A tyrosine stands amid the hydrophobic side chains of the binding site on this target, a TetR-family transcriptional regulator from Marinobacterium. The site is mostly helical, and the binder is an 80-residue minibinder with three helices.

Target sequence: MYQQAFAGFVQRMATATSAALDVSESPDVALVNFFHAIMDIYFDEDSAVGCFVFCTTVAETGNHPEFQNALHAVIEKLDAALSEYFQNAQHANLIRAESDVQALATLTQGLLQHIAIRARAGDSKEELLKRVKSGLSAILDHHCSNSLGNCE

Starting binder: SPSSERRIIRFIGQLIYMIINQLRIAVGEDDPESAEELRKLLDELERVINDDSLSDEEKKEKLRSIMRKTVRVIRKYLRN

In silico complex, binder last:
Amino acid sequence: MYQQAFAGFVQRMATATSAALDVSESPDVALVNFFHAIMDIYFDEDSAVGCFVFCTTVAETGNHPEFQNALHAVIEKLDAALSEYFQNAQHANLIRAESDVQALATLTQGLLQHIAIRARAGDSKEELLKRVKSGLSAILDHHCSNSLGNCE
Amino acid sequence: SPSSERRIIRFIGQLIYMIINQLRIAVGEDDPESAEELRKLLDELERVINDDSLSDEEKKEKLRSIMRKTVRVIRKYLRN
């Protein structure tokens, strides 16, 4: 009952927000905005680092395998959101039809986790944003049909 | 854009909710006090996500506060 009530809530929230990102902007702008909002909430000096870093640390400690489900759920939700975005962008002709949507989602997730590690290491928000922009530029290279706002 | 940021903030709130819920389940019967603290944080988070009167900045600050509290609960649990 208690677990079922929480599962119901999570399901309703997932279906109520069909897309975290939309295709009204170029992929580079949309993804920079996405990373910036995550950094603004998750990577501030007090505790945002704790949320992402905690999930990574829990998986690495090995002493608490029960926390592995939390990490897996976070990664899968992020993968699903990024995959959905890249599929939508491809359907809107912002991403080439030949591009591997899942690979783009995986690389973008990898960049997000790399940024989380650097934030824990003490990199400033300015340095993190710079790496986000260059990393996304590299990921999107040759995949965007129209890279408005992307310097490449 | 402002509407894009609001949708992203909502997604981040959902992500935080999922994290806290999984942590609550994981600490569950092992530490009922910590599980209850996490449950209260889930209730607070749901109110924040669903409160359309809050500005984006107010939502972000409330989400940061919830995350700080969550980290404190889990650090306490892990020291046991």

All structures and effects described here are computed, and none has been measured.

At the start, binder helix 1 runs across the target's F34, V74, L78 and that tyrosine, Y42. Helix 3 reaches from target D40 and I41 to F67, while helix 2 meets target F9 and M13.

## Design 1: I19L/Q22G

I19L/Q22G in the binder is expected to raise affinity for the target. In helix 1, L19 keeps isoleucine's contact with target V74 and also reaches V53. Q22 lay against target A70, which glycine only grazes. Leucine's different branching may suit this hydrophobic patch, and glycine may allow a closer approach, but their effects cannot be separated. Both changes are carried forward.

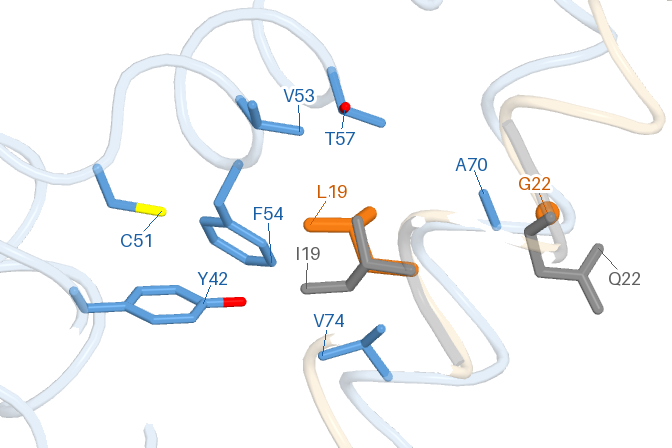
I19L/Q22G near target V53, A70 and V74, with old side chains in gray, new ones in orange and target residues in blue. These views use one predicted model apiece and draw its polar contacts as dashes; the discussion ignores those that don't recur across predictions.

## Design 2: Q14E/M18T

As far as binding the target goes, Q14E/M18T is predicted to be beneficial. E14 in helix 1 still touches target M13, and its negative charge adds a salt bridge to target K77. A turn along, M18 touched target A73 and K77, whereas the shorter threonine meets A73 and V74. Threonine may leave the lysine freer to pair with glutamate. Both changes join the best design so far.

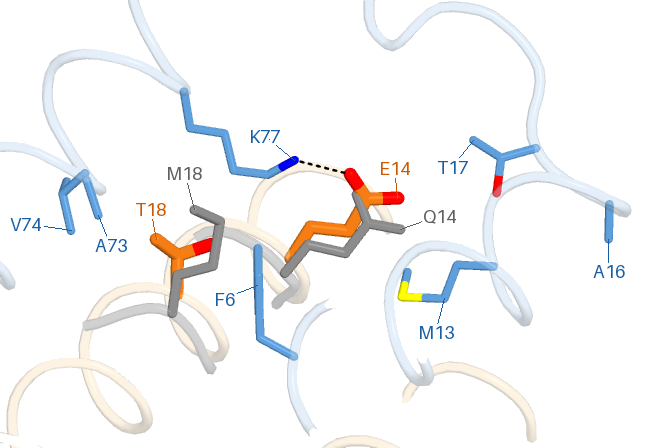
Q14E/M18T with target M13, A73, V74 and K77.

## Design 3: F11T/E14V

Binding-wise, the F11T/E14V variant is predicted to be severely impaired. The ring of F11 in helix 1 lies among target A20, F34, K77, L78 and A81, of which threonine reaches only F34. V14 still touches target M13 but cannot form the salt bridge. An underfilled pocket and a lost charge pair are both plausible causes, and the changes are dropped.

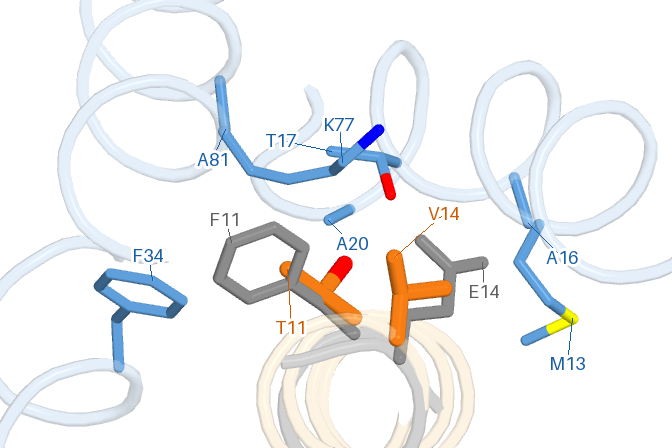
F11T/E14V with target M13, A20, F34, K77 and A81.

## Design 4: I8K/I16P

The binder is altered by I8K/I16P, and its predicted grip on the target is greatly loosened. In helix 1, I8 rested against target L21, N33 and F34, and I16 against Y42. The variant cannot be placed reliably, so its contacts are unknown. Lysine brings charge to a largely nonpolar patch, and proline, lacking an amide hydrogen, may disrupt the helix. Neither is kept.

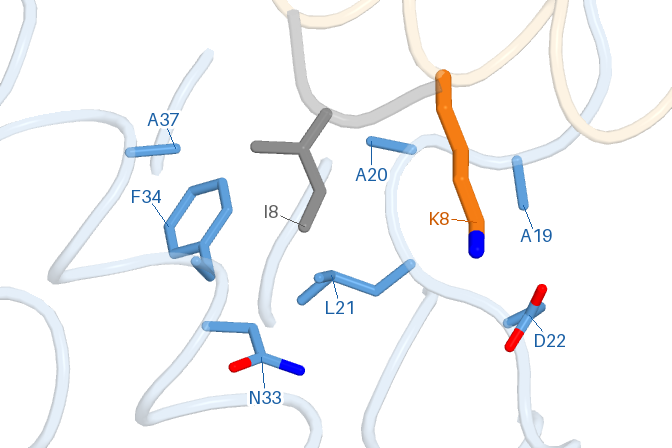
I8K near target L21, N33 and F34, with the variant laid onto the earlier design's pose.

## Design 5: I16P/Y17H/R24L

Relative to the best design so far, I16P/Y17H/R24L is likely very detrimental to binding. Within helix 1, I16 touched target Y42, Y17 touched target F9, and R24 had no stable partner. Again no dependable binding arrangement emerges. The recurring proline is the natural suspect, although the other changes may contribute. All are discarded.

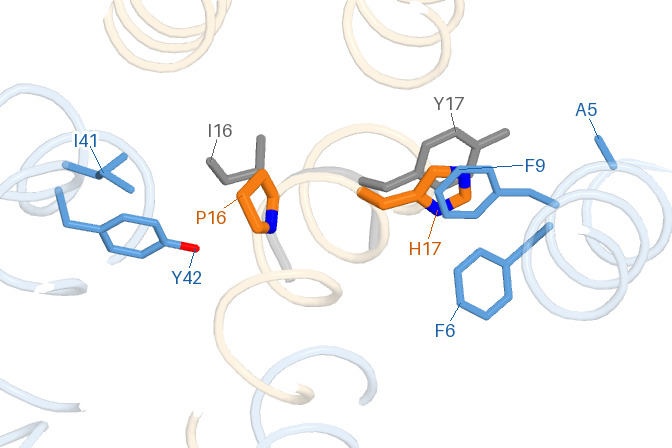
I16P and Y17H near target F9 and Y42, with the variant laid onto the earlier design's pose.

## Design 6: E14L/I25F

E14L/I25F is expected to lower affinity sharply. The binder shifts on the target, and L14, without glutamate's contacts to target M13 and K77, only brushes M1. Farther along helix 1, I25 touched target Y2, but phenylalanine finds no lasting partner. Binder F11 also loses target K77 and L78. The salt bridge may help hold the helix in register, though either change could cause the shift. The pair is rejected.

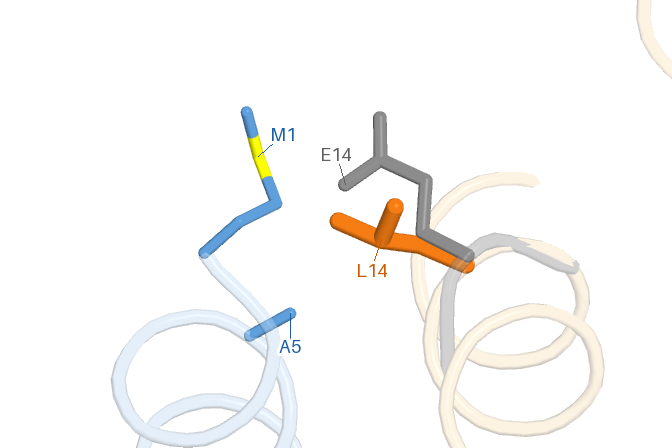
E14L near target M1 and A5, with the old binder laid onto the new pose.

## Design 7: S4T/I25F

For binding, S4T/I25F is predicted to be detrimental. Early in helix 1, S4 hydrogen-bonds to target D22, while threonine, despite its hydroxyl, makes only glancing contact. The backbone of binder S1 loses its hydrogen bond to target E25, and F25 again fails to replace isoleucine's contact with target Y2. Either site could account for the decline, and neither change is retained.

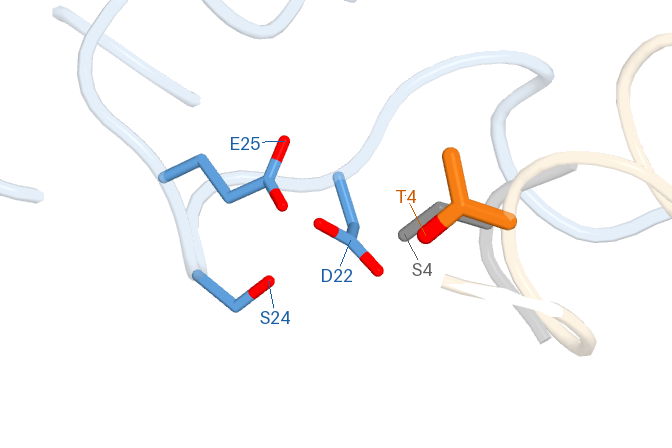
S4T beside target D22, S24 and E25.

## Design 8: E14Q/L23E/Y77E

The E14Q/L23E/Y77E variant is predicted to bind far more weakly, and its position on the target is uncertain. Glutamine removes the charge that paired with target K77. L23 in helix 1 and Y77 in helix 3 both lay against target F67. Glutamates would be poor partners for that ring and might be repelled by target E66 next to it. The changes are abandoned.

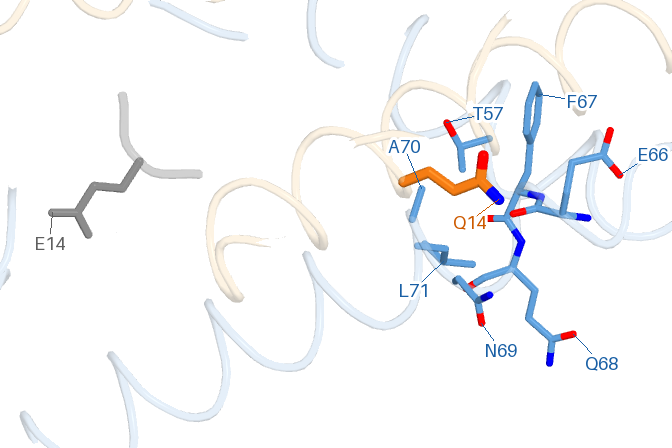
The E14Q-containing variant laid onto the earlier design's pose, with target T57, E66, F67 and A70 drawn.

## Design 9: M67N/K69R/V71G

With M67N/K69R/V71G, the binder's modelled grip is tightened. All these changes lie in helix 3. M67 touched target V53, whereas N67 meets Y42 and G50. V71 pressed against target V49, F52 and V53, which glycine merely skims. Neither residue at binder position 69 has a steady contact.

Elsewhere, binder L19 gains target F54, L23 gains A70 and T70 gains V53, although binder I12 loses Y42 and E46 loses F9. Smaller side chains may let the helices settle closer, but no single change can be credited. This becomes the best design so far.

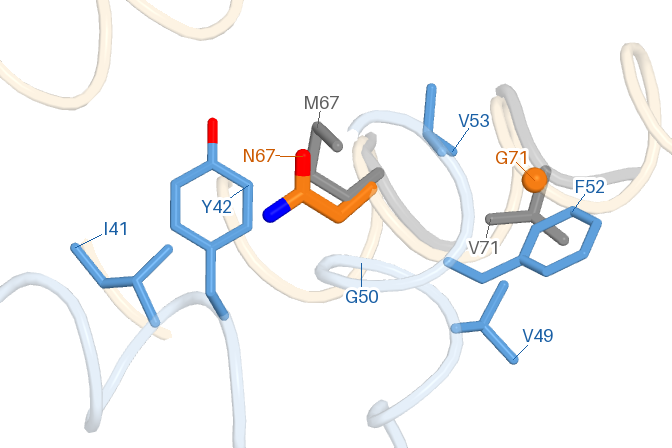
M67N and V71G with target Y42, V49, G50, F52 and V53.

## Design 10: I12M/E14K

Compared with that design, I12M/E14K is likely detrimental to binding. M12 in helix 1 keeps target I38 and I41 but trades A37 for Y42. K14 hydrogen-bonds to the backbone of target M13, yet puts a positive charge where glutamate paired with target K77. Binder R64 also loses its salt bridge to target D44. The charge reversal is a plausible but unisolated cause, and neither change is kept.

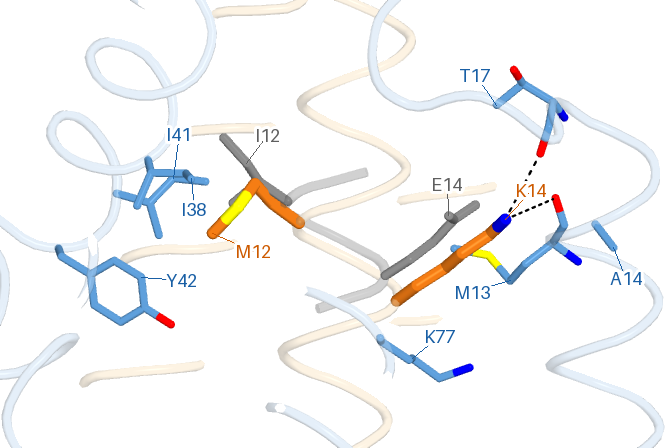
I12M/E14K with target M13, I38, I41, Y42 and K77.

## Design 11: I16P/E46A/R75E

I16P/E46A/R75E is expected to reduce affinity drastically. Previously I16 touched target Y42, E46 in helix 2 formed a salt bridge with target R12, and R75 in helix 3 lay against target F52. As with the earlier proline variants, no trustworthy placement is found, which points toward damage to helix 1. The variant is set aside.

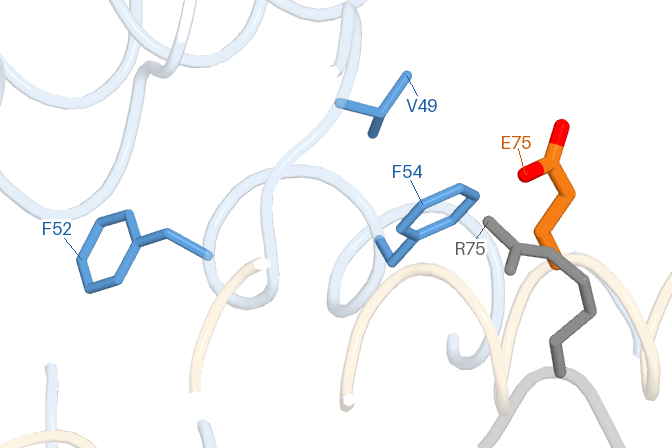
R75E near target V49, F52 and F54.

## Design 12: S4A/R75E

As far as predicted binding goes, S4A/R75E is neutral. By now S4 only grazes target D22 and S24, and alanine still brushes D22. E75 rests against target F52 as arginine did, suggesting that this contact depends little on charge. R75E is therefore unlikely to explain the previous loss by itself. The best design so far is unchanged.

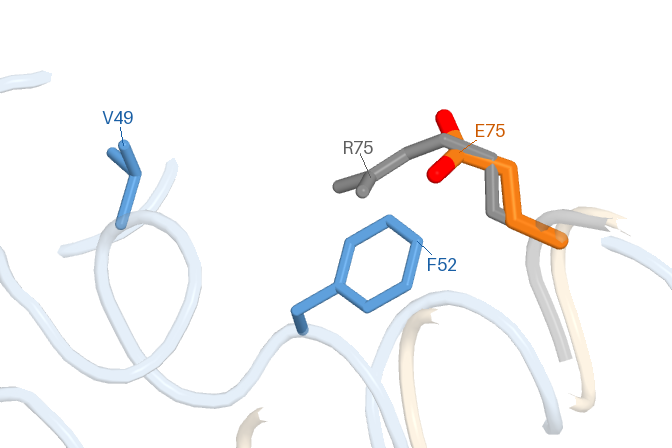
R75E beside target V49 and F52.

## Design 13: R10W/A26Y

In predicted binding, the R10W/A26Y variant is impaired. In helix 1, W10 adds target R12 to arginine's contact with A16. Y26 keeps alanine's contacts with target E66 and F67 and hydrogen-bonds to H64. However, binder Y77 loses target F67, and binder R64 loses its salt bridge to target D40. The large rings may gain local contacts by displacing helix 3. Both are dropped.

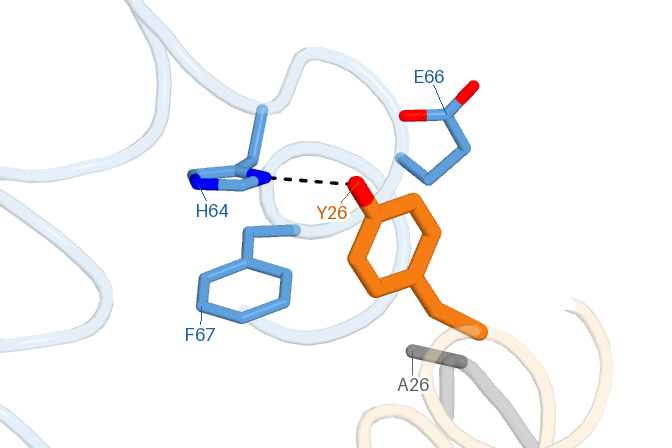
A26Y with target H64, E66 and F67.

## Design 14: S4A/I8A/E46A

S4A/I8A/E46A leaves the computed grip much as it was. A4 has no regular partner, and A8 only skims target A20, F34 and A37, where isoleucine lay against L21 and F34. Binder R7 gains target A20 and L21, perhaps compensating. A46 exchanges the salt bridge to target R12 for contact with F9. These original side chains appear dispensable, but the changes are not adopted.

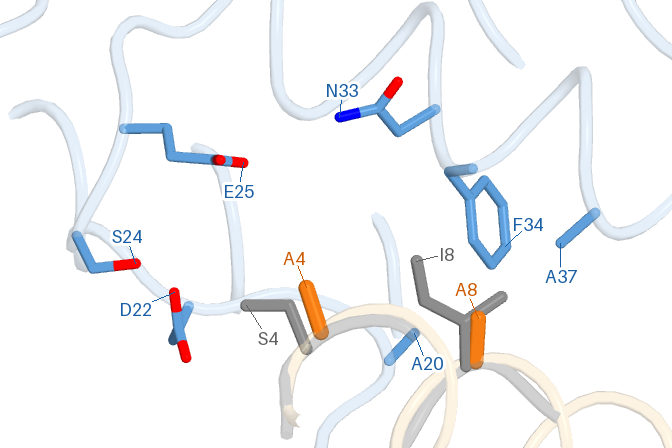
S4A and I8A near target A20, D22, F34 and A37.

## Design 15: I8S/R10A/L23M

I8S/R10A/L23M is likely to be highly detrimental to binding. Along helix 1, S8 gives up target L21 and F34, and A10 loses target A16, barely reaching M13. M23 only grazes target T57 and A70, whereas leucine sat against F67 and A70. Binder R64 loses its salt bridges to target D40 and D44. Since alanine was tolerated at binder position 8, lost bulk there seems an insufficient explanation; serine's polarity or the other changes may matter more. None is kept.

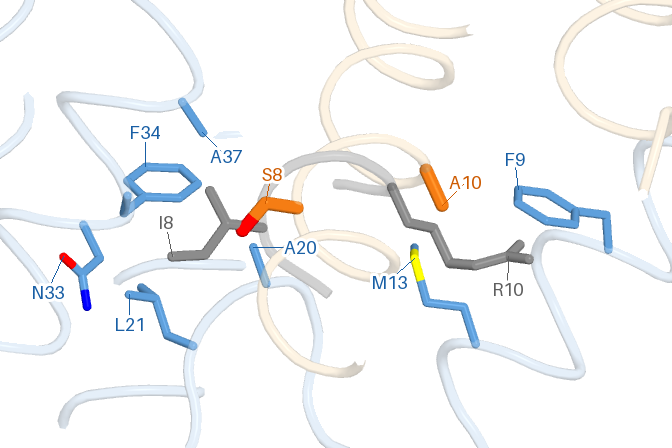
I8S and R10A with target M13, A20, L21, F34 and A37.

## Design 16: E14Q/L78F

E14Q/L78F is expected to lower affinity. Q14 touches target M13 and K77 but forms no salt bridge. Late in helix 3, F78 keeps leucine's contacts with target E60, H64 and F67 and adds T56, while binder L23 loses target A70. The missing charge fits the other results at position 14, though the larger ring may also be responsible. The pair is discarded.

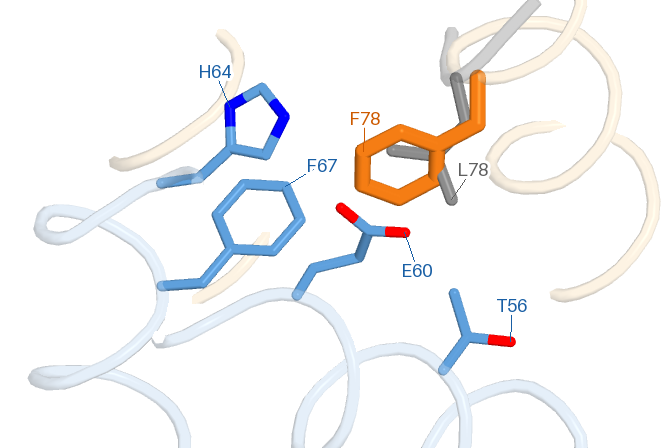
L78F with target T56, E60, H64 and F67.

## Design 17: S1A/E46D

For binding the target, S1A/E46D is predicted to be neutral. At the binder's N-terminus, A1 loses the backbone hydrogen bond to target E25. In helix 2, the shorter D46 preserves the salt bridge to target R12. The terminal bond probably contributes little, and the best design so far stands.

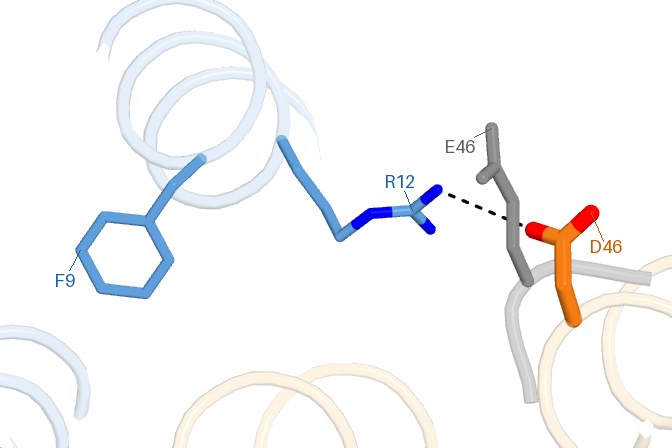
E46D beside target F9 and R12.

## Design 18: Y17F/I25K/E46A

Binding-wise, the Y17F/I25K/E46A variant is modelled as essentially unchanged. Lacking the hydroxyl, F17 keeps target F9 and adds V10 and M13. Binder position 25 now has no stable contact as either isoleucine or lysine. A46 again swaps target R12 for F9, further suggesting that this salt bridge is optional. The changes are not carried forward.

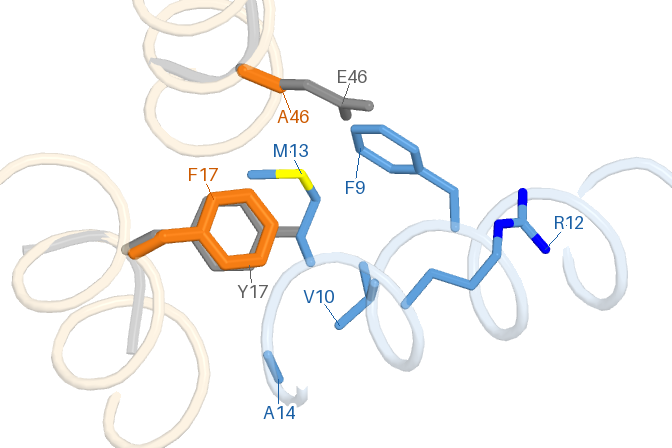
Y17F and E46A with target F9, V10, R12 and M13.

## What the target favors

The best design overall is design 9, carrying Q14E/M18T/I19L/Q22G/M67N/K69R/V71G. It is predicted to bind far better than the starting binder, with a confidently modelled interface.

Final binder: SPSSERRIIRFIGELIYTLINGLRIAVGEDDPESAEELRKLLDELERVINDDSLSDEEKKEKLRSINRRTGRVIRKYLRN

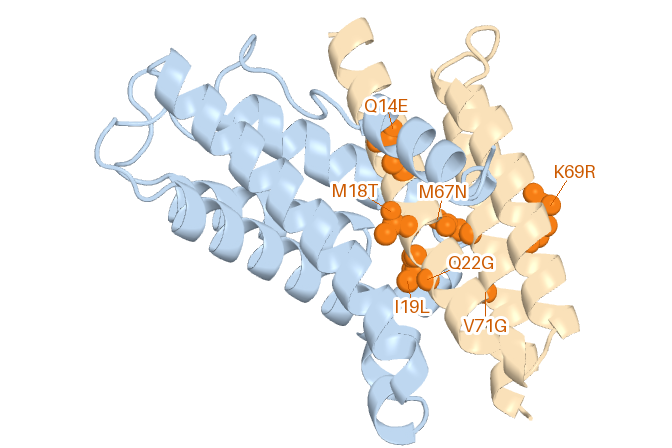
The final complex, with the target in pale blue, the binder in pale orange and side chains that differ from the start as orange spheres.

The predictions favor an unbroken helix 1 with a hydrophobic face: an aromatic ring at binder position 11 between target F34 and L78, and aliphatic side chains at 12, 16, 19 and 23 against target I38, Y42, V53 and F67 respectively. They favor glutamate at binder position 14, opposite target K77; every variant that replaces it fares worse, though always alongside other changes.

Compact residues at binder positions 18, 22, 67 and 71 feature in the favored combinations. In helix 3, K60 and R64 complement the target's acidic D40 and D44 region, while Y77 and L78 cover target F67. Binder positions 1, 46 and 75 appear permissive, and 4 and 8 accept alanine.

The predictions argue against proline within helix 1 and, less directly, against acidic residues facing target F67 or large rings added at binder positions 10, 25, 26 and 78. At this site they favor close fit and matched charge over added bulk.